The binder covers a patch of strands and neighboring loops on a bacterial MoaD/ThiS family protein, along with the tail that ends in two glycines. This surface offers a mix of hydrophobic side chains, polar groups and exposed backbone.

Target sequence: MAKIVLTGNLRLYTGGVTELELDVGTIRNLIRKLRERYPDLPDSLEDELAVSIDGTLHQDDWFARIPPNSEVHLMPRIAGG

Starting design, a helical minibinder of 75 residues: PTPEEQNVALLRKLLHGMERAVRRSRDVAKLLESIDLRRIRLAVMRKGKVTPRFARIGDDFERKLNELEAEVRAR

Structure prediction before any mutation:
């Protein structure tokens, strides 16, 4: 299980949910399960997110492993970073 | 690169991009939002394991963002 924290305007896509727990092993699995739970998420979600795992930012590394009991932050992408 | 090196490289990129945006834009609300998003990035990085070196780099980043915010608000 990983704790998933949504920040910024990403909470608008989830109706205000800020935290949830998901059983996920990679960032790709995380994105898939988010879309299953929140069907209104945009098709371009991967292009609009930045993801951190325990404080380390992962850019364009969808196969990055999420260790058990990790804290994962989802943040809006920033132009240039 | 190590996780710390990745975060340091990102902070430098984010600061440079913010400085450029402040020079090129007059949209105060959008500039302040962009500064806040960068603050969130640093806050998230600090939730991980943080060395004294990274703590100093983060402090400098925050100080520079505060200076940019003050400049934007003075317009």
């Amino acid at each position: 299980m990983a704790k998933i924290v949504l920040t910024g305007n990403l909470r608008l896509y989830t109706g205000g949910v800020t935290e949830l727990e998901l059983d996920v092993g990679t960032i790709r699995n995380l994105i898939r399960k988010l879309r299953e739970r929140y069907p209104d998420l945009p098709d371009s979600l991967e292009d609009e997110l930045a993801v951190s795992i325990d404080g380390t930012l992962h850019q364009d590394d969808w196969f990055a492993r999420i260790p058990p009991n990790s804290e994962v932050h989802l943040m809006p992408r920033i132009a240039g970073g | 690169p190590t996780p710390e090196e990745q975060n340091v490289a990102l902070l430098r990129k984010l600061l440079h991009g913010m400085e450029r945006a402040v020079r090129r834009s007059r949209d105060v609300a959008k500039l302040l939002e962009s500064i806040d998003l960068r603050r969130i990035r640093l806050a998230v990085m600090r939730k991980g394991k943080v060395t004294p070196r990274f703590a100093r780099i983060g402090d400098d980043f925050e100080r520079k963002l505060n200076e940019l915010e003050a400049e934007v608000r003075a317009r």

All structures here are computed, and every effect on binding is judged from those models rather than measured.

On the binder's first helix, P3 rests on target T56, N7 hydrogen bonds to the backbone of target G55 and L57, and L10 and L14 between them cover target L57, I78 and G81. On the second helix, L37, R38, I40, R41, V44, M45 and K47 spread across target L57, H73, M75, P76 and I78. Each variant is made from, and compared with, the baseline, meaning the best design so far.

## Variant 1: S34G and V44L

Both changes fall in the binder's second helix, where S34 has no steady target contact and V44 lies against target H73 and M75. The pair is predicted to weaken binding sharply and is dropped. No reliable binding pose emerges, and this variant alone cannot show which change is responsible.

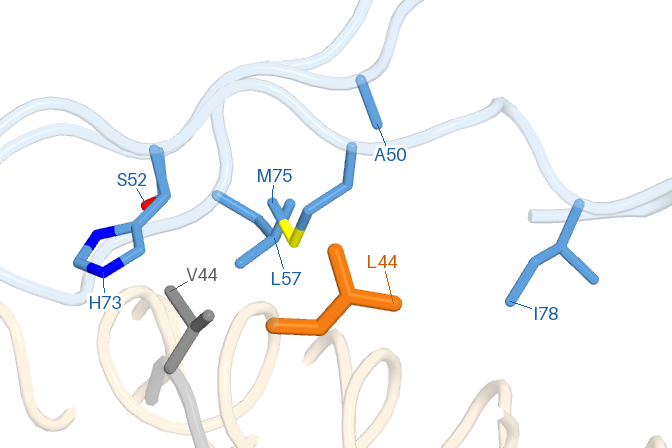
V44L is overlaid on the baseline pose, with the old side chain gray, the new one orange, and target residues including S52, H73 and M75 blue. These views use one predicted model apiece and draw its polar contacts as dashes; some don't hold up in repeat predictions, and the text doesn't count them.

## Variant 2: K49P

K49 sits in a binder loop and makes no consistent contact with the target. Proline is expected to leave affinity about the same, so the baseline stands. P49 grazes target D54, while binder L37 loses its contact with target P76. The loop seems to accept a stiffer residue without profiting from it.

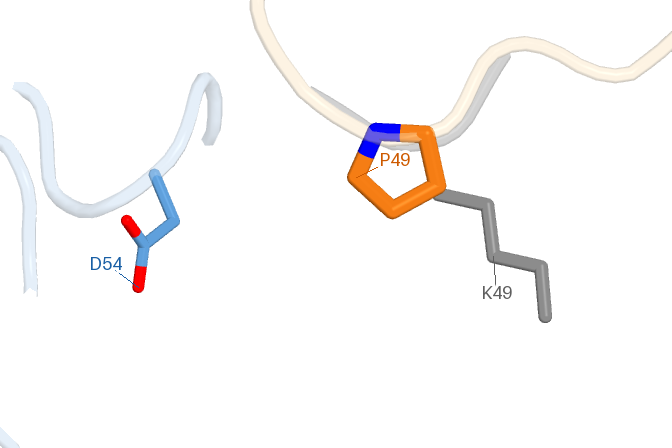
K49P is shown with target D54.

## Variant 3: V44L

Binder V44, which touches target H73 and M75, now becomes leucine on its own. This is expected to reduce affinity greatly, and valine stays. The binder cannot be placed with confidence, so V44L is enough to reproduce the loss in variant 1. Leucine is just as nonpolar but reaches farther, and it may fit poorly among this baseline's side chains.

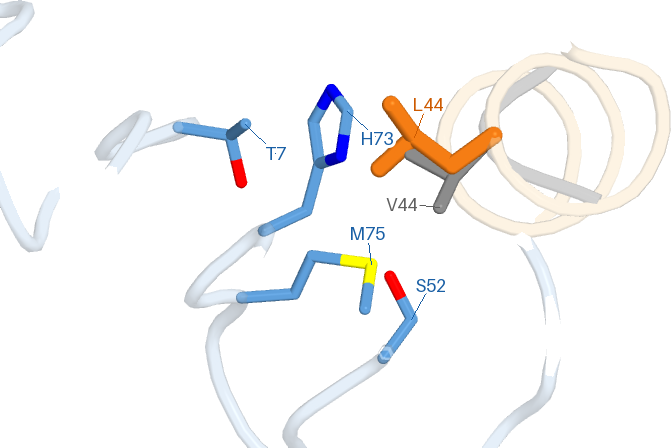
V44L is laid onto the baseline pose beside target T7, S52, H73 and M75.

## Variant 4: K13I

K13, on the binder's first helix, only brushes G80 in the target's tail. Isoleucine is predicted to weaken binding severely and is rejected. The modelled complex is unreliable, which so light a contact does not explain. A flexible, positive side chain may suit the nearby carboxyl end of the target better than a branched hydrocarbon does.

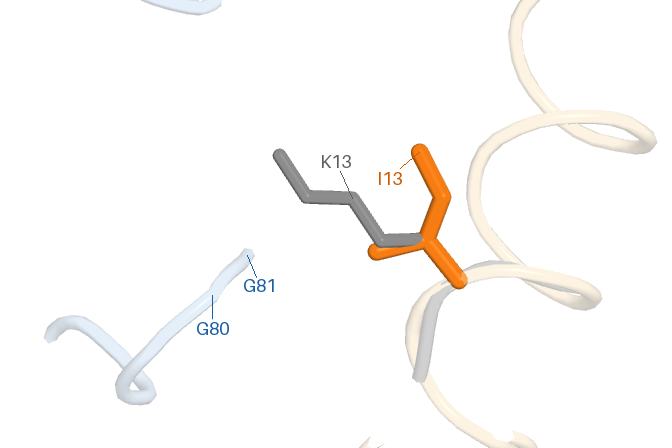
K13I is superimposed on the baseline pose near target G80 and G81.

## Variant 5: N7D and L14V

In the first helix, binder N7 hydrogen bonds to the backbone of target G55 and L57, and binder L14 meets target I78 and G81. Changing both is expected to reduce affinity steeply, so neither change is kept. No convincing pose remains. Aspartate lacks asparagine's hydrogen bond donor, and valine has less reach than leucine, so either could be at fault.

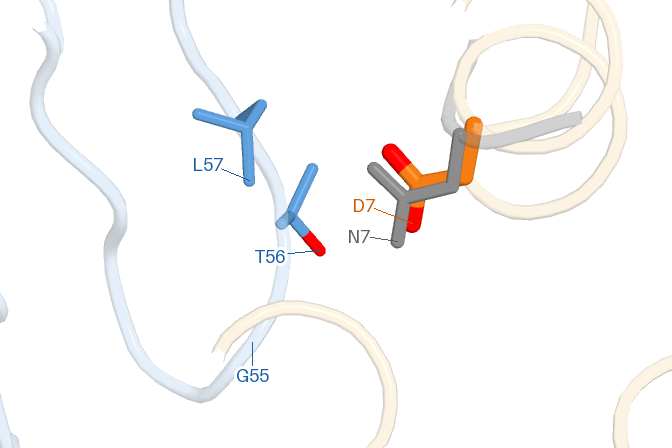
N7D is overlaid on the baseline pose next to target G55, T56 and L57.

## Variant 6: R41M

R41, in the binder's second helix, lies across target L57, M75 and I78 and hydrogen bonds to the backbone of target P76. Methionine is predicted to strengthen binding, and this variant becomes the baseline.

M41 keeps the three hydrophobic partners and gives up the hydrogen bond. Elsewhere, binder Q6 gains hydrogen bonds to target H58 and the backbone of target L57, binder R20 bonds to the backbone of target G80, and binder I40 loses its contact with target M75. A smaller, uncharged residue probably costs less to bury in this oily patch and may let the helices settle differently.

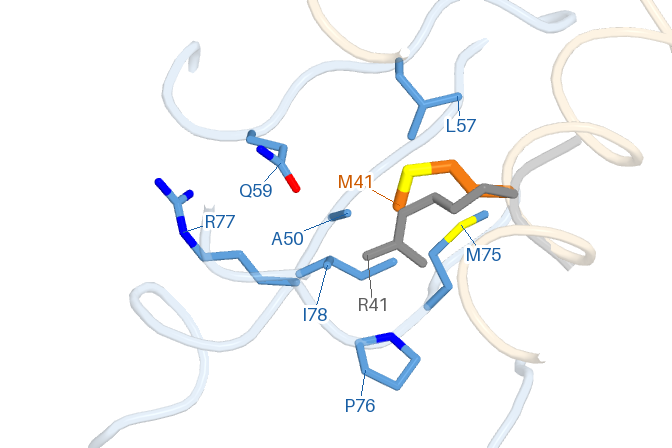
R41M is shown among target residues including L57, M75, P76 and I78.

## Variant 7: N7F

Phenylalanine replaces binder N7, the hydrogen bonding partner of the target backbone at G55 and L57. Binding is predicted to weaken greatly, and asparagine is retained. The binder finds no dependable position, plausibly because the ring adds bulk while offering nothing to replace the amide's hydrogen bonds.

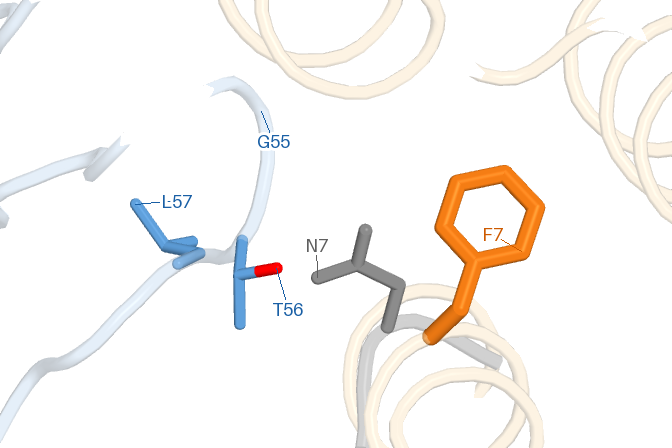
N7F appears beside target G55, T56 and L57.

## Variant 8: V44H and G48K

Binder V44 contacts target H73 and M75, while G48, in the following binder loop, skims target D54 and G55. Together the changes are expected to reduce affinity by a wide margin and are discarded. The resulting pose is uncertain. A polar ring may suit the methionine poorly, or the loop may need glycine's flexibility, but the two effects cannot be separated.

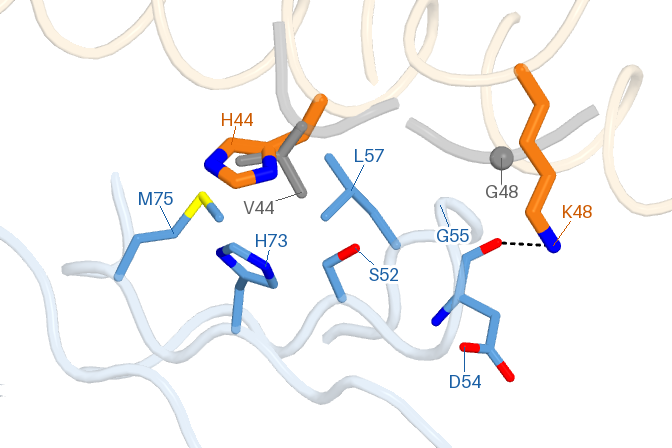
V44H and G48K are shown with target residues including D54, G55, H73 and M75.

## Variant 9: K47R

At the end of the binder's second helix, K47 leans on target H73. With arginine, predicted binding is essentially unchanged, and the baseline keeps lysine. R47 forms a salt bridge with target E71 in place of the old contact, while binder Q6 loses its hydrogen bond to target H58. The gain and the losses may simply cancel.

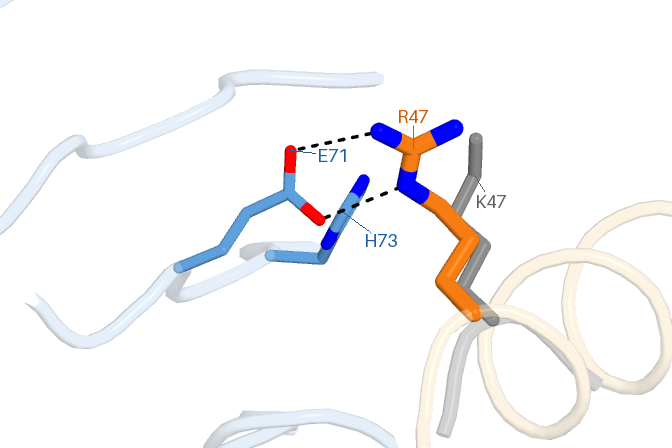
K47R is shown with target E71 and H73.

## Variant 10: L10P and L37I

Binder L10, on the first helix, touches target L57, and binder L37, on the second, touches target P76 and I78. This combination is predicted to weaken binding drastically and is set aside. No trustworthy complex results. Proline is a natural suspect because it interrupts a helix's backbone hydrogen bonds, though the altered branching at position 37 could also contribute.

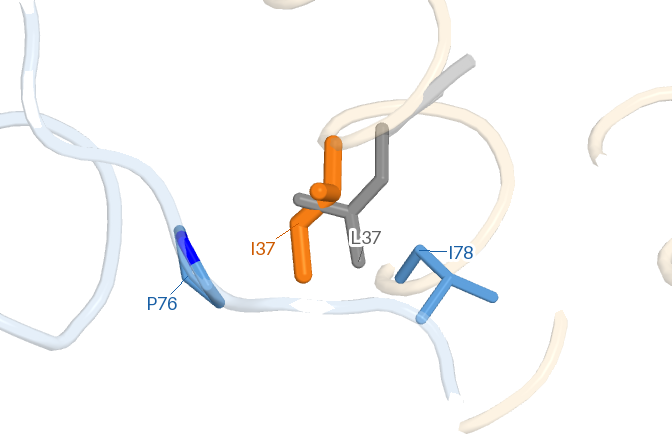
L37I appears next to target P76 and I78.

## Variant 11: K47M

Binder K47, resting against target H73, becomes methionine. The change is expected to reduce affinity sharply and is not adopted. The binder's placement is now unreliable. Since arginine is tolerated here and methionine is close to lysine in length, positive charge, perhaps directed toward target E71, seems to matter more than packing alone.

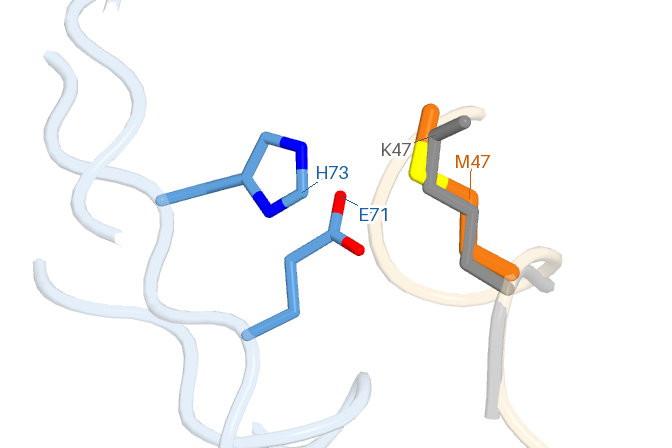
K47M is drawn alongside target E71 and H73.

## Variant 12: R38V and V44A

Two residues of the binder's second helix shrink: R38, which lies on target I78, and V44, which meets target H73 and M75. Predicted binding weakens greatly, leaving the baseline in place. There is no firm pose from which to read new contacts. Both changes remove surface that could cover the target's hydrophobic residues, and either might account for the loss.

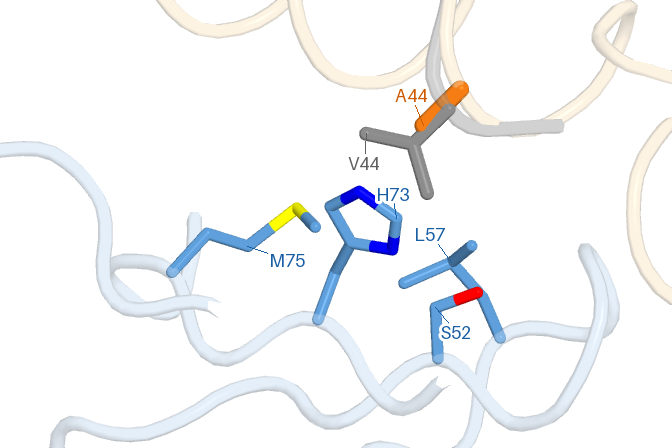
V44A is laid onto the baseline pose near target S52, L57, H73 and M75.

## Variant 13: I40A and M41G

In the baseline's second helix, I40 has no steady target contact, while M41 sits against target L57, M75 and I78. Trimming both is expected to enhance affinity, and the pair is carried forward as the new baseline.

A40 lightly touches target M75, G41 only grazes the three former partners of methionine, and binder R20 loses its hydrogen bond to target G80. These contacts do not explain the gain. One possibility is that removing bulk lets the helix seat more comfortably, which would also fit the earlier move from arginine to methionine. Neither change is tested alone, so the credit belongs to the pair.

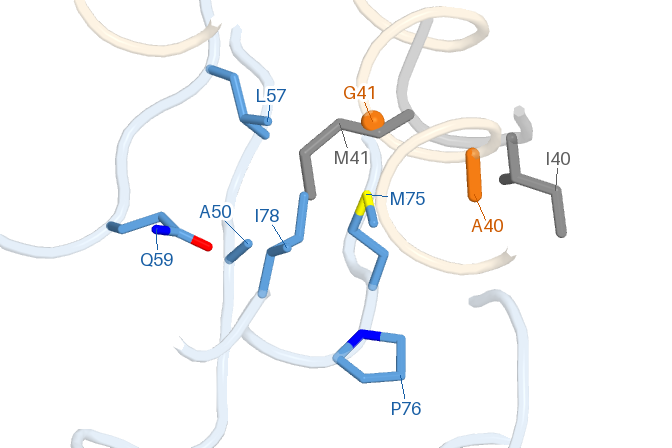
M41G and I40A are shown with target residues including L57, M75 and I78.

## Variant 14: N7L

Binder N7, still bonded to the backbone of target G55 and L57, is changed to leucine. This is predicted to weaken binding severely and is rejected. No credible pose is found. Leucine is roughly the size of asparagine, so the loss points to the missing amide, a reading consistent with the aspartate and phenylalanine variants.

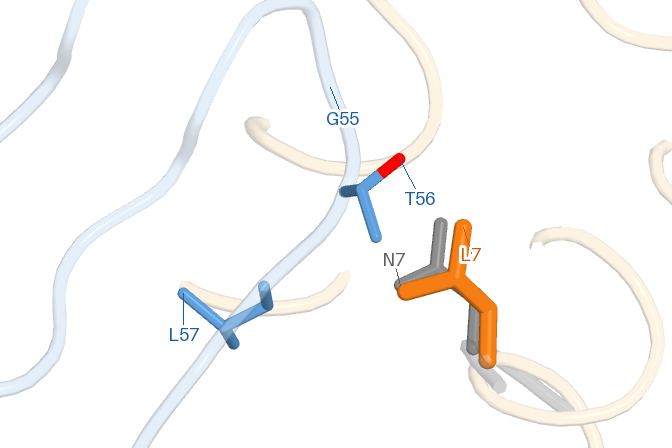
N7L is superimposed on the baseline pose beside target G55, T56 and L57.

## Variant 15: G58R

G58 lies in the binder's third helix and has no regular contact with the target. Arginine there is expected to reduce affinity greatly, so glycine stays. The complex becomes uncertain, and the interface contacts offer no explanation. A large side chain might disturb how the binder's own helices fit together.

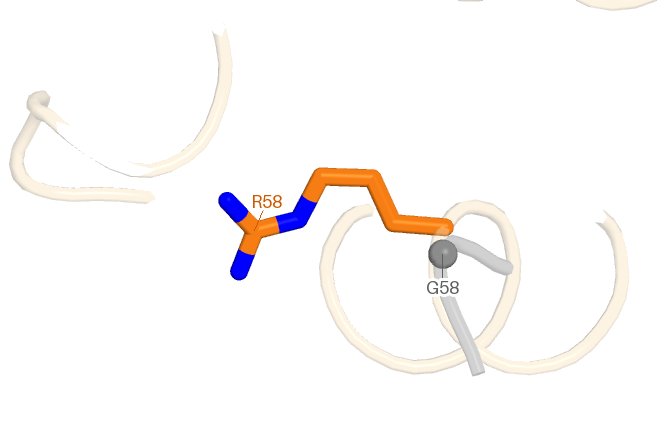
G58R is shown with no target residue near enough to draw.

## Variant 16: P3A and L14R

On the binder's first helix, P3 rests on target T56 and L14 on target I78. The two changes are predicted to weaken binding steeply and are dropped. The binder has no well-defined pose. Placing a charge against isoleucine is a plausible cause, but the loss of proline's contact cannot be ruled out.

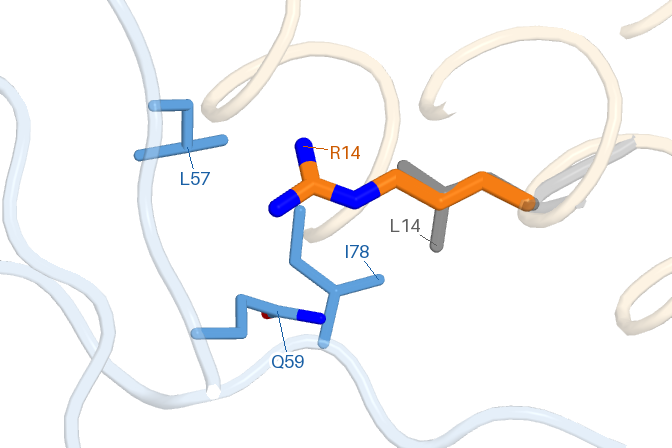
L14R is overlaid on the baseline pose near target L57, Q59 and I78.

## Variant 17: V44L

In the baseline carrying A40 and G41, binder V44 contacts target S52, H73 and M75. Changing it to leucine is predicted to strengthen binding, and the change is kept.

L44 touches the same three target residues, and binder A40 now sits more fully against target M75. The same change is strongly unfavorable in variant 3, where the only sequence differences are I40 and R41. Those positions lie about one helical turn from 44, so their smaller replacements probably leave room for leucine's longer reach.

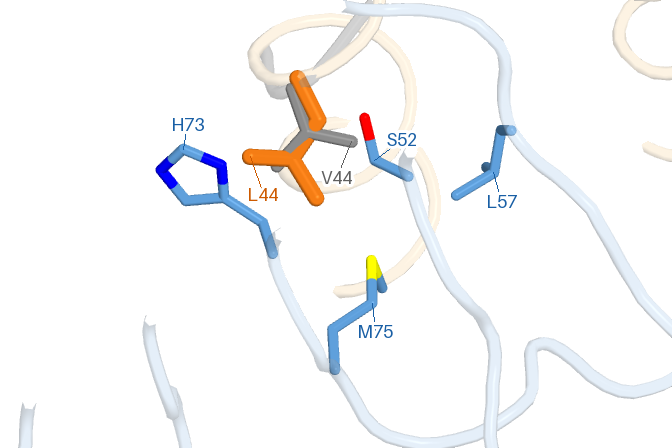
V44L is shown against target S52, L57, H73 and M75.

## The final design

Variant 17 is the best overall. It differs from the start by I40A, R41G (by way of methionine) and V44L, is predicted to bind far more strongly, and has a confidently modelled interface.

Final sequence: PTPEEQNVALLRKLLHGMERAVRRSRDVAKLLESIDLRRAGLALMRKGKVTPRFARIGDDFERKLNELEAEVRAR

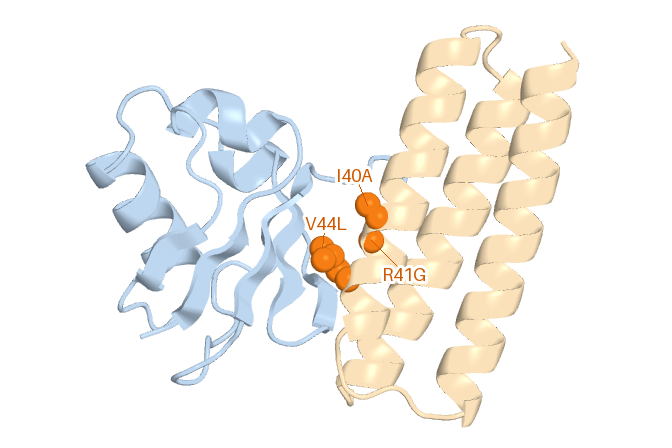
The whole final complex is shown with the target pale blue, the binder pale orange, and the side chains that differ from the start as orange spheres.

## What this target wants from a binder

On the binder's first helix, the predictions favor asparagine at position 7, hydrogen bonded to the backbone of target G55 and L57. Binder Q6 adds bonds to target L57 and H58, while binder P3, L10 and L14 supply nonpolar contacts and binder K13 meets the target's tail. Lysine is favored over isoleucine at 13, but the evidence for keeping positions 3, 10 and 14 comes only from paired changes.

On the second helix, they favor small residues at 40 and 41 combined with leucine at 44, over target M75 and its neighbors. Binder L37, R38 and M45 complete the cover of target P76, I78 and L57. Position 47 appears to need a positive side chain, either lysine or arginine.

The predictions argue against removing the amide at binder position 7, making 13 or 47 hydrophobic, putting arginine at 58, and probably placing proline in the middle of the first helix. They also disfavor leucine at 44 while the bulky I40 and R41 remain, so these three binder positions are best chosen together.